# Substitutions in a minibinder directed at a PhoH-like protein

The target is a PhoH-like protein, or possibly one domain of it.

Target sequence: MTQERIDLANKFVDLILPRLVTQHADAISTNLDGLRLMLNRTDDPRIRADLEASANKLEKFLQVDTQEALHKIMVEGFSKEFTVKELKELIHQEEMNIRVQAVASSMEAAIEKLLQ

Starting binder sequence: SFIAAVEEFFRLFADILIDIFEPVINSSDDDDDRELLRRMLASYNDALDEFMDQIRGISRRRRR

All structures and binding outcomes described here come from computation, not from experiment.

## 1. F10M

F10M yields a binder predicted to grip the target far less firmly than the starting design does. Binder Phe10, in the first helix, packs against target His24 and Leu70; with methionine, no reliable bound arrangement emerges. A flexible chain may fill this space less well than a rigid ring. Phe10 is retained.

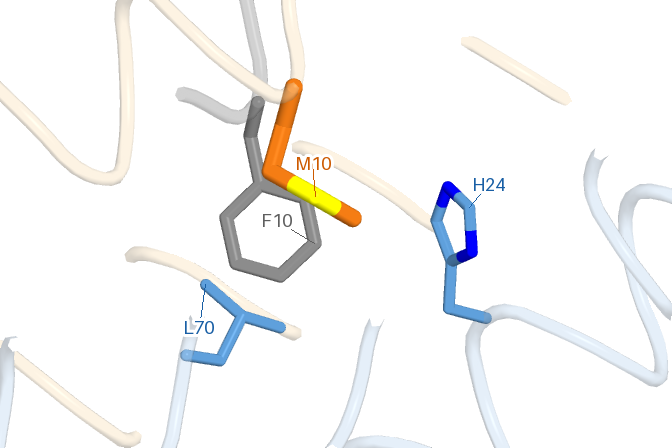
F10M beside target His24 and Leu70, with the old side chain gray, the new one orange and target residues blue. The close-ups each come from a single predicted structure, whose polar contacts are dashed; the text counts only contacts that most of the models share.

## 2. V6Q

Should V6Q be made, recognition of the target is expected to deteriorate sharply. Binder Val6, a turn before Phe10, also rests on target Leu70, and the variant cannot be placed with confidence. A longer, polar side chain plausibly suits this nonpolar surface poorly. Val6 stays.

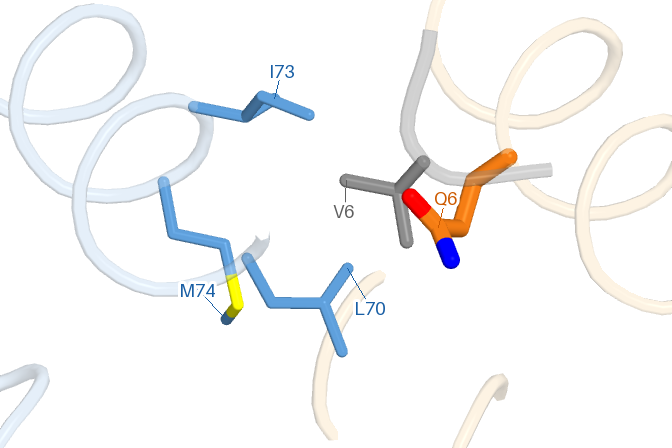
V6Q overlaid on the earlier design's pose, near target Leu70, Ile73 and Met74.

## 3. R61S

The predicted affinity conferred by R61S roughly equals that of the starting design. Binder Arg61, late in the second helix, hydrogen-bonds to target Gln93, whereas serine finds no lasting partner. The binder shifts and trades several first-helix contacts, suggesting that this bond is dispensable. The substitution is not kept.

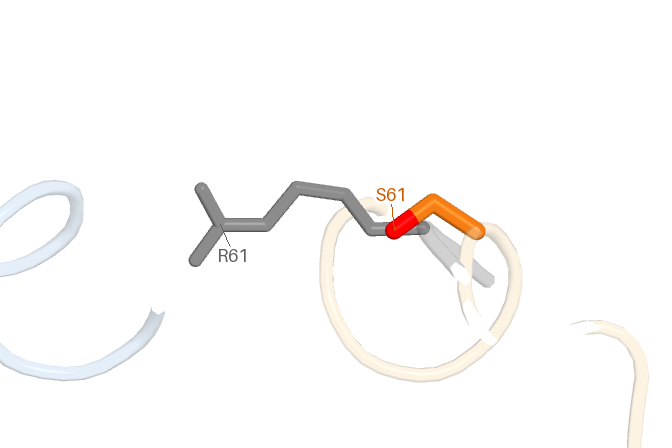
R61S with the old binder overlaid on the new pose, and no target residue near enough to draw.

## 4. F10L, F13W, I55L, R61Y

For this variant, predicted affinity stays about level. Binder Leu10 exchanges target His24 and Leu70 for Leu20, while the larger Trp13 reaches Leu70 and hydrogen-bonds to Thr66, perhaps compensating for the smaller neighbor. Binder Leu55 meets target Phe78, and Tyr61 bonds to Glu89 instead of Gln93. The starting design remains the best so far.

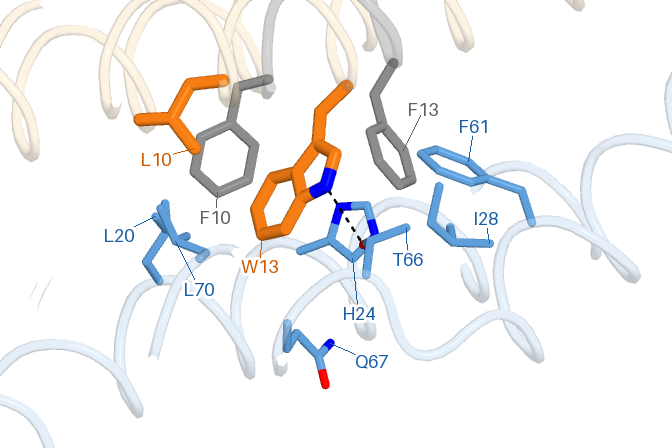
F13W and F10L among target Leu20, His24, Ile28, Phe61, Thr66, Gln67 and Leu70.

## 5. I20A

I20A yields a binder predicted to hold the target less firmly. Binder Ile20, in the first helix, lies against target Ser54, Lys57 and Leu58, with a backbone hydrogen bond to Ser54. The alanine variant has no dependable pose, probably because a methyl group cannot cover the same surface. Ile20 is retained.

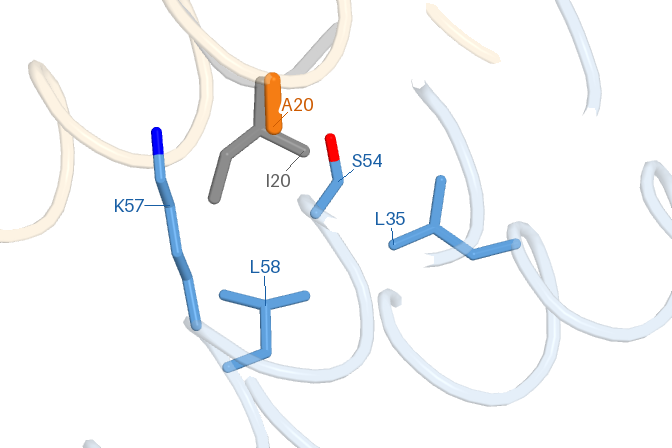
I20A near target Leu35, Ser54, Lys57 and Leu58.

## 6. V24L

Should V24L be made, recognition is predicted to improve. Late in the binder's first helix, Val24 touches only target Leu51; leucine also reaches Asp50. Its extra carbon may fill the space better, and leucine generally suits helices. Elsewhere, binder Gln54 gains a hydrogen bond to target Gln23, while Val6 leaves Leu70. This variant becomes the best design so far.

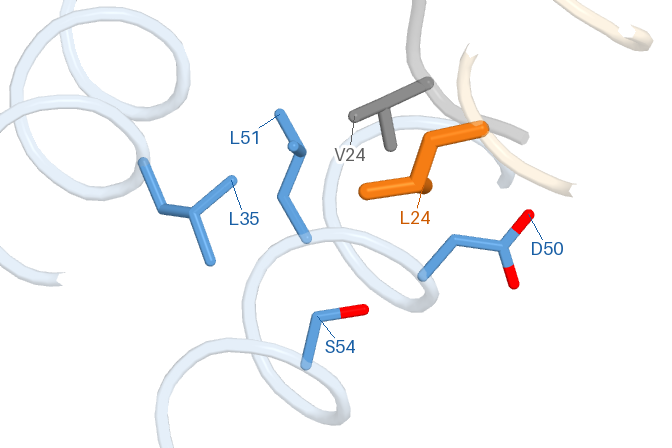
V24L near target Leu35, Asp50, Leu51 and Ser54.

## 7. F51I

The predicted affinity conferred by F51I far exceeds that of the best design so far. In the binder's second helix, Phe51 contacts only target Leu20, whereas isoleucine fits against Leu20, Gln23 and His24. Binder Ile55 also gains target Met74, and Met40 forms a backbone hydrogen bond to Asn31, suggesting that the smaller side chain lets the helix seat better. F51I is carried forward alongside V24L.

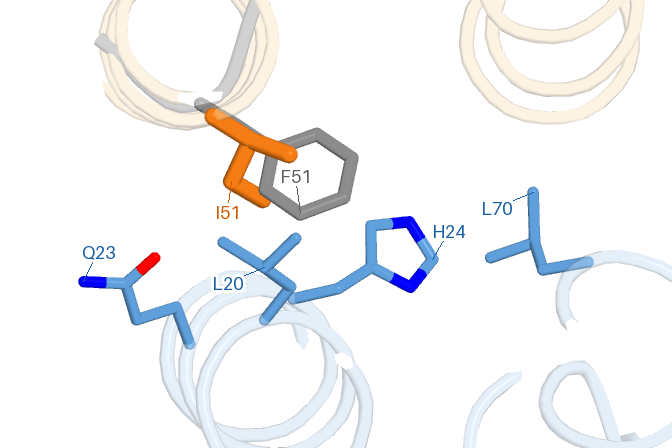
F51I near target Leu20, Gln23, His24 and Leu70.

## 8. S1V, F9L, Y44H, R64I

For this variant, predicted affinity falls relative to the best design so far. Binder Leu9 keeps target Leu70 but gives up Thr66 and Ala69. Binder His44 preserves the tyrosine's hydrogen bond to target His24 but loses packing against His24 and Ala27. Neither new terminal residue makes steady contact. Reduced packing is a plausible cause, though no substitution is isolated. All four are discarded.

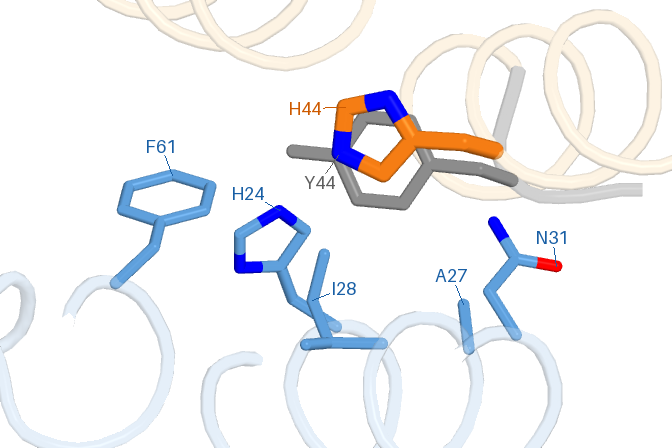
Y44H near target His24, Ala27, Ile28, Asn31 and Phe61.

## 9. Y44W

Y44W yields a binder predicted to grip far less firmly. Binder Tyr44, midway along the second helix, hydrogen-bonds to target His24 and packs against His24, Ala27 and Ile28. Tryptophan loses both the bond and Ile28, and the backbone bond from binder Met40 to target Asn31 also disappears. The site appears to favor tyrosine's combination of size and hydroxyl group. Tyr44 stays.

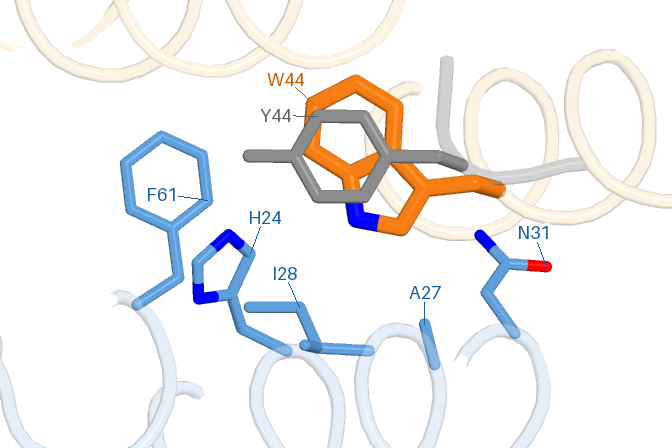
Y44W near target His24, Ala27, Ile28, Asn31 and Phe61.

## 10. L17N, L48N, I51S, R63K

Should these substitutions be made, recognition is expected to deteriorate. Binder Asn17 loses target Leu58, and Ser51 replaces isoleucine's packing with a hydrogen bond to target His24. Binder Asn48 settles against that histidine, while Lys63 lacks the earlier backbone bond to target Glu86. The new polar contacts probably fail to repay the lost hydrophobic ones, although individual effects cannot be separated. None is kept.

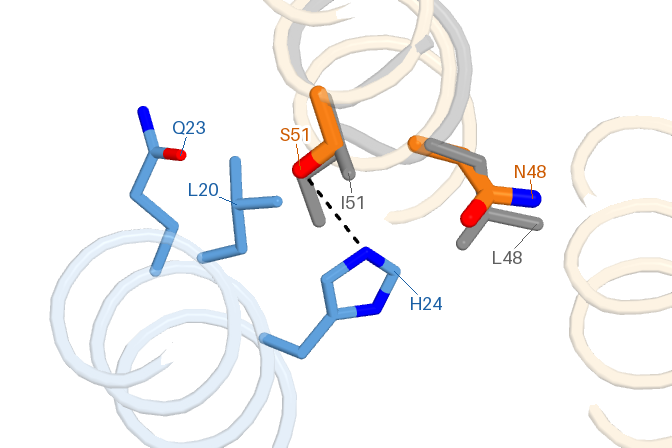
I51S and L48N near target Leu20, Gln23 and His24.

## 11. I3V, F9Y, M40Q, R62K

The predicted affinity of this combination about equals that of the best design so far. Binder Tyr9 covers target Thr66, Ala69 and Leu70 as phenylalanine does, and position 3 still has no steady contact. Binder Gln40 loses target Leu35 but adds a hydrogen bond to the Asn31 backbone; Lys62 keeps the bond to the Glu81 backbone. With most contacts preserved, the changes appear tolerated, but they are not adopted.

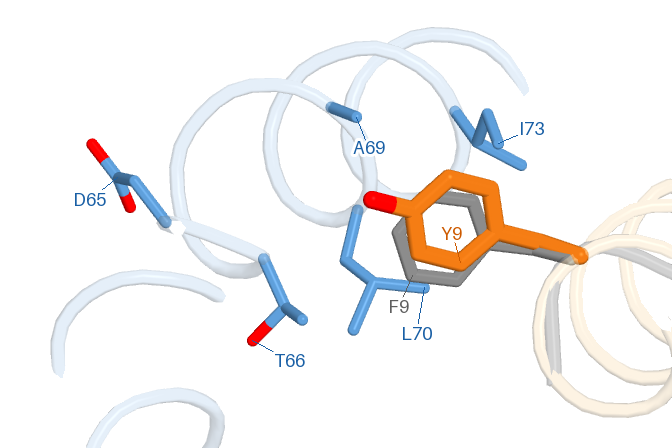
F9Y near target Asp65, Thr66, Ala69, Leu70 and Ile73.

## 12. F21Q, D33I, I55E, R63A

For this variant, predicted affinity falls steeply, and no trustworthy pose is obtained. Beforehand, binder Phe21 packs against target Asn31 and Leu35, Asp33 forms a salt bridge with Arg41, Ile55 contacts Leu20 and Met74, and Arg63 makes a backbone bond to Glu86. Making two hydrophobic positions polar or removing the charge pair could each contribute. The set is rejected.

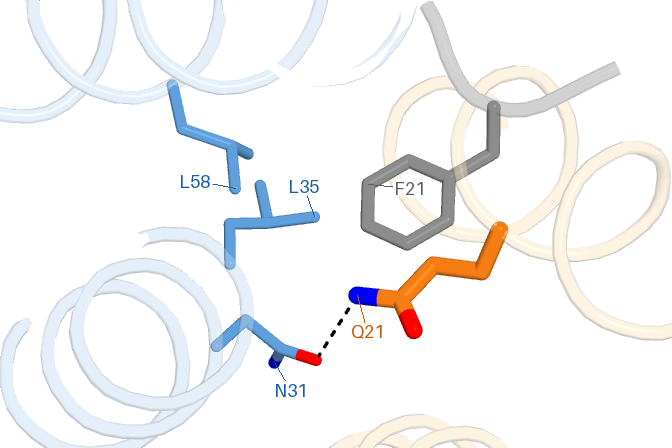
F21Q near target Asn31, Leu35 and Leu58.

## 13. R62K

R62K alone yields a binder predicted to grip about as firmly as the best design so far. Near the binder's C-terminus, both side chains hydrogen-bond to the backbone of target Glu81 and touch Phe82; lysine packs against Glu81 in place of Glu86. Either long, positive side chain seems to suit this acidic patch. Arg62 stays.

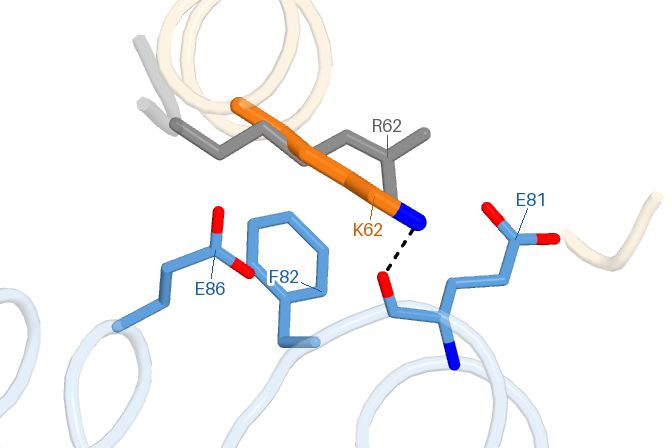
R62K near target Glu81, Phe82 and Glu86.

## 14. F9Y, I16P, S28F, S59V

Should these substitutions be made, recognition is predicted to improve. In the binder's connecting loop, Phe28 reaches target Met38, Ile47 and Leu51, where serine has no steady contact. Binder Tyr9 adds target Ile73, Val59 packs against the previously grazed Phe82, and Arg62 forms a salt bridge with Glu86. Binder Pro16 keeps contact with target Phe61, although proline usually strains helices. Broader nonpolar coverage may explain the gain, but no single substitution can be credited. All four enter the best design so far.

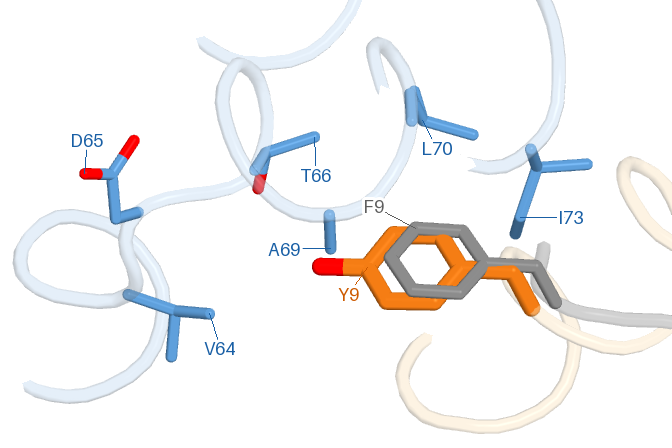
F9Y near target Val64, Asp65, Thr66, Ala69, Leu70 and Ile73.

## 15. S27Q, F28L, L36A, M40L

The predicted affinity conferred by this set roughly matches that of the best design so far. Binder Gln27 gains a hydrogen bond to target Asp50, while Leu28 loses Leu51 and Ala36 only brushes Met38. Binder Leu40 exchanges target Leu35 for Thr30, and the Arg62 salt bridge disappears. Gains and losses may cancel, and the set is not kept.

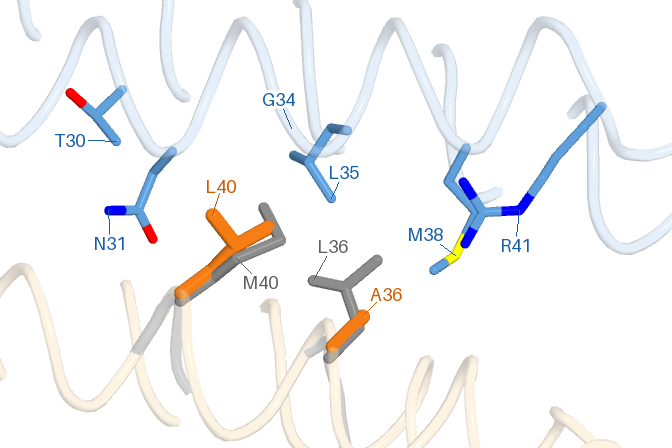
M40L and L36A near target Thr30, Asn31, Gly34, Leu35, Met38 and Arg41.

## 16. Y9E, F28S, D30S, L48V

For this variant, predicted affinity stays about level. Binder Glu9 retains only target Ala69 and Leu70, Ser28 gives up all of phenylalanine's contacts, and positions 30 and 48 remain marginal. Binder Phe10 and Phe13 gain contacts, but the interface changes do not clearly explain the tolerance. The result cautions against crediting Tyr9 or Phe28 for the preceding gain. These substitutions are not adopted.

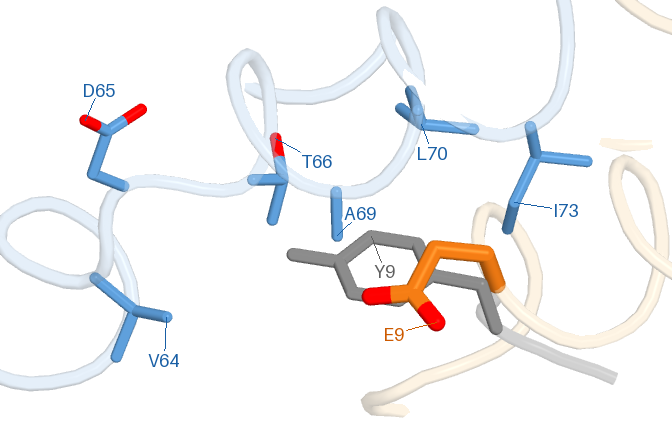
Y9E near target Val64, Asp65, Thr66, Ala69, Leu70 and Ile73.

## Final design and target preferences

The best design overall is variant 14, which carries F9Y, I16P, V24L, S28F, F51I and S59V. It has a confidently modelled interface and is predicted to bind far better than the starting design.

Final binder sequence: SFIAAVEEYFRLFADPLIDIFEPLINSFDDDDDRELLRRMLASYNDALDEIMDQIRGIVRRRRR

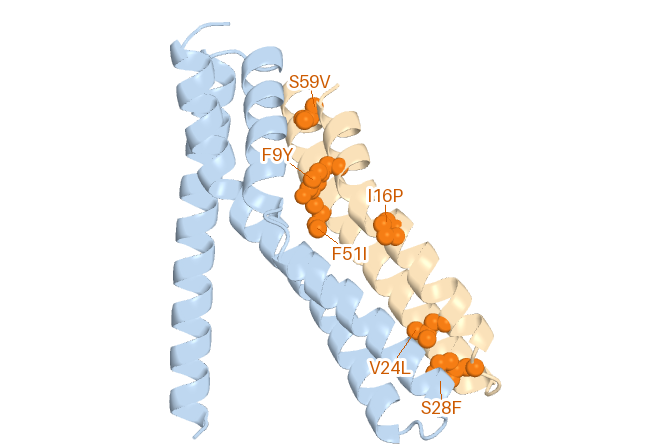
The final complex, with the target pale blue, the binder pale orange and side chains that differ from the start as orange spheres.

The predictions favor well-fitted hydrophobic side chains on both binder helices. Isoleucine at 51, against target Leu20, Gln23 and His24, and leucine at 24, against Asp50 and Leu51, give the two gains traceable to single substitutions. Binder Phe10 and Tyr44 flank target His24, with the tyrosine supplying a hydrogen bond, and Ile20 covers Ser54, Lys57 and Leu58. Evidence from combined substitutions more tentatively favors nonpolar residues at binder positions 17, 21 and 55, and Asp33 opposite target Arg41. Position 62 accepts arginine or lysine, while 9, 28 and 61 appear more permissive.

The predictions argue against glutamine at binder position 6, methionine at 10, alanine at 20 and tryptophan at 44. Overall, they favor a size matched to each site over bulk alone.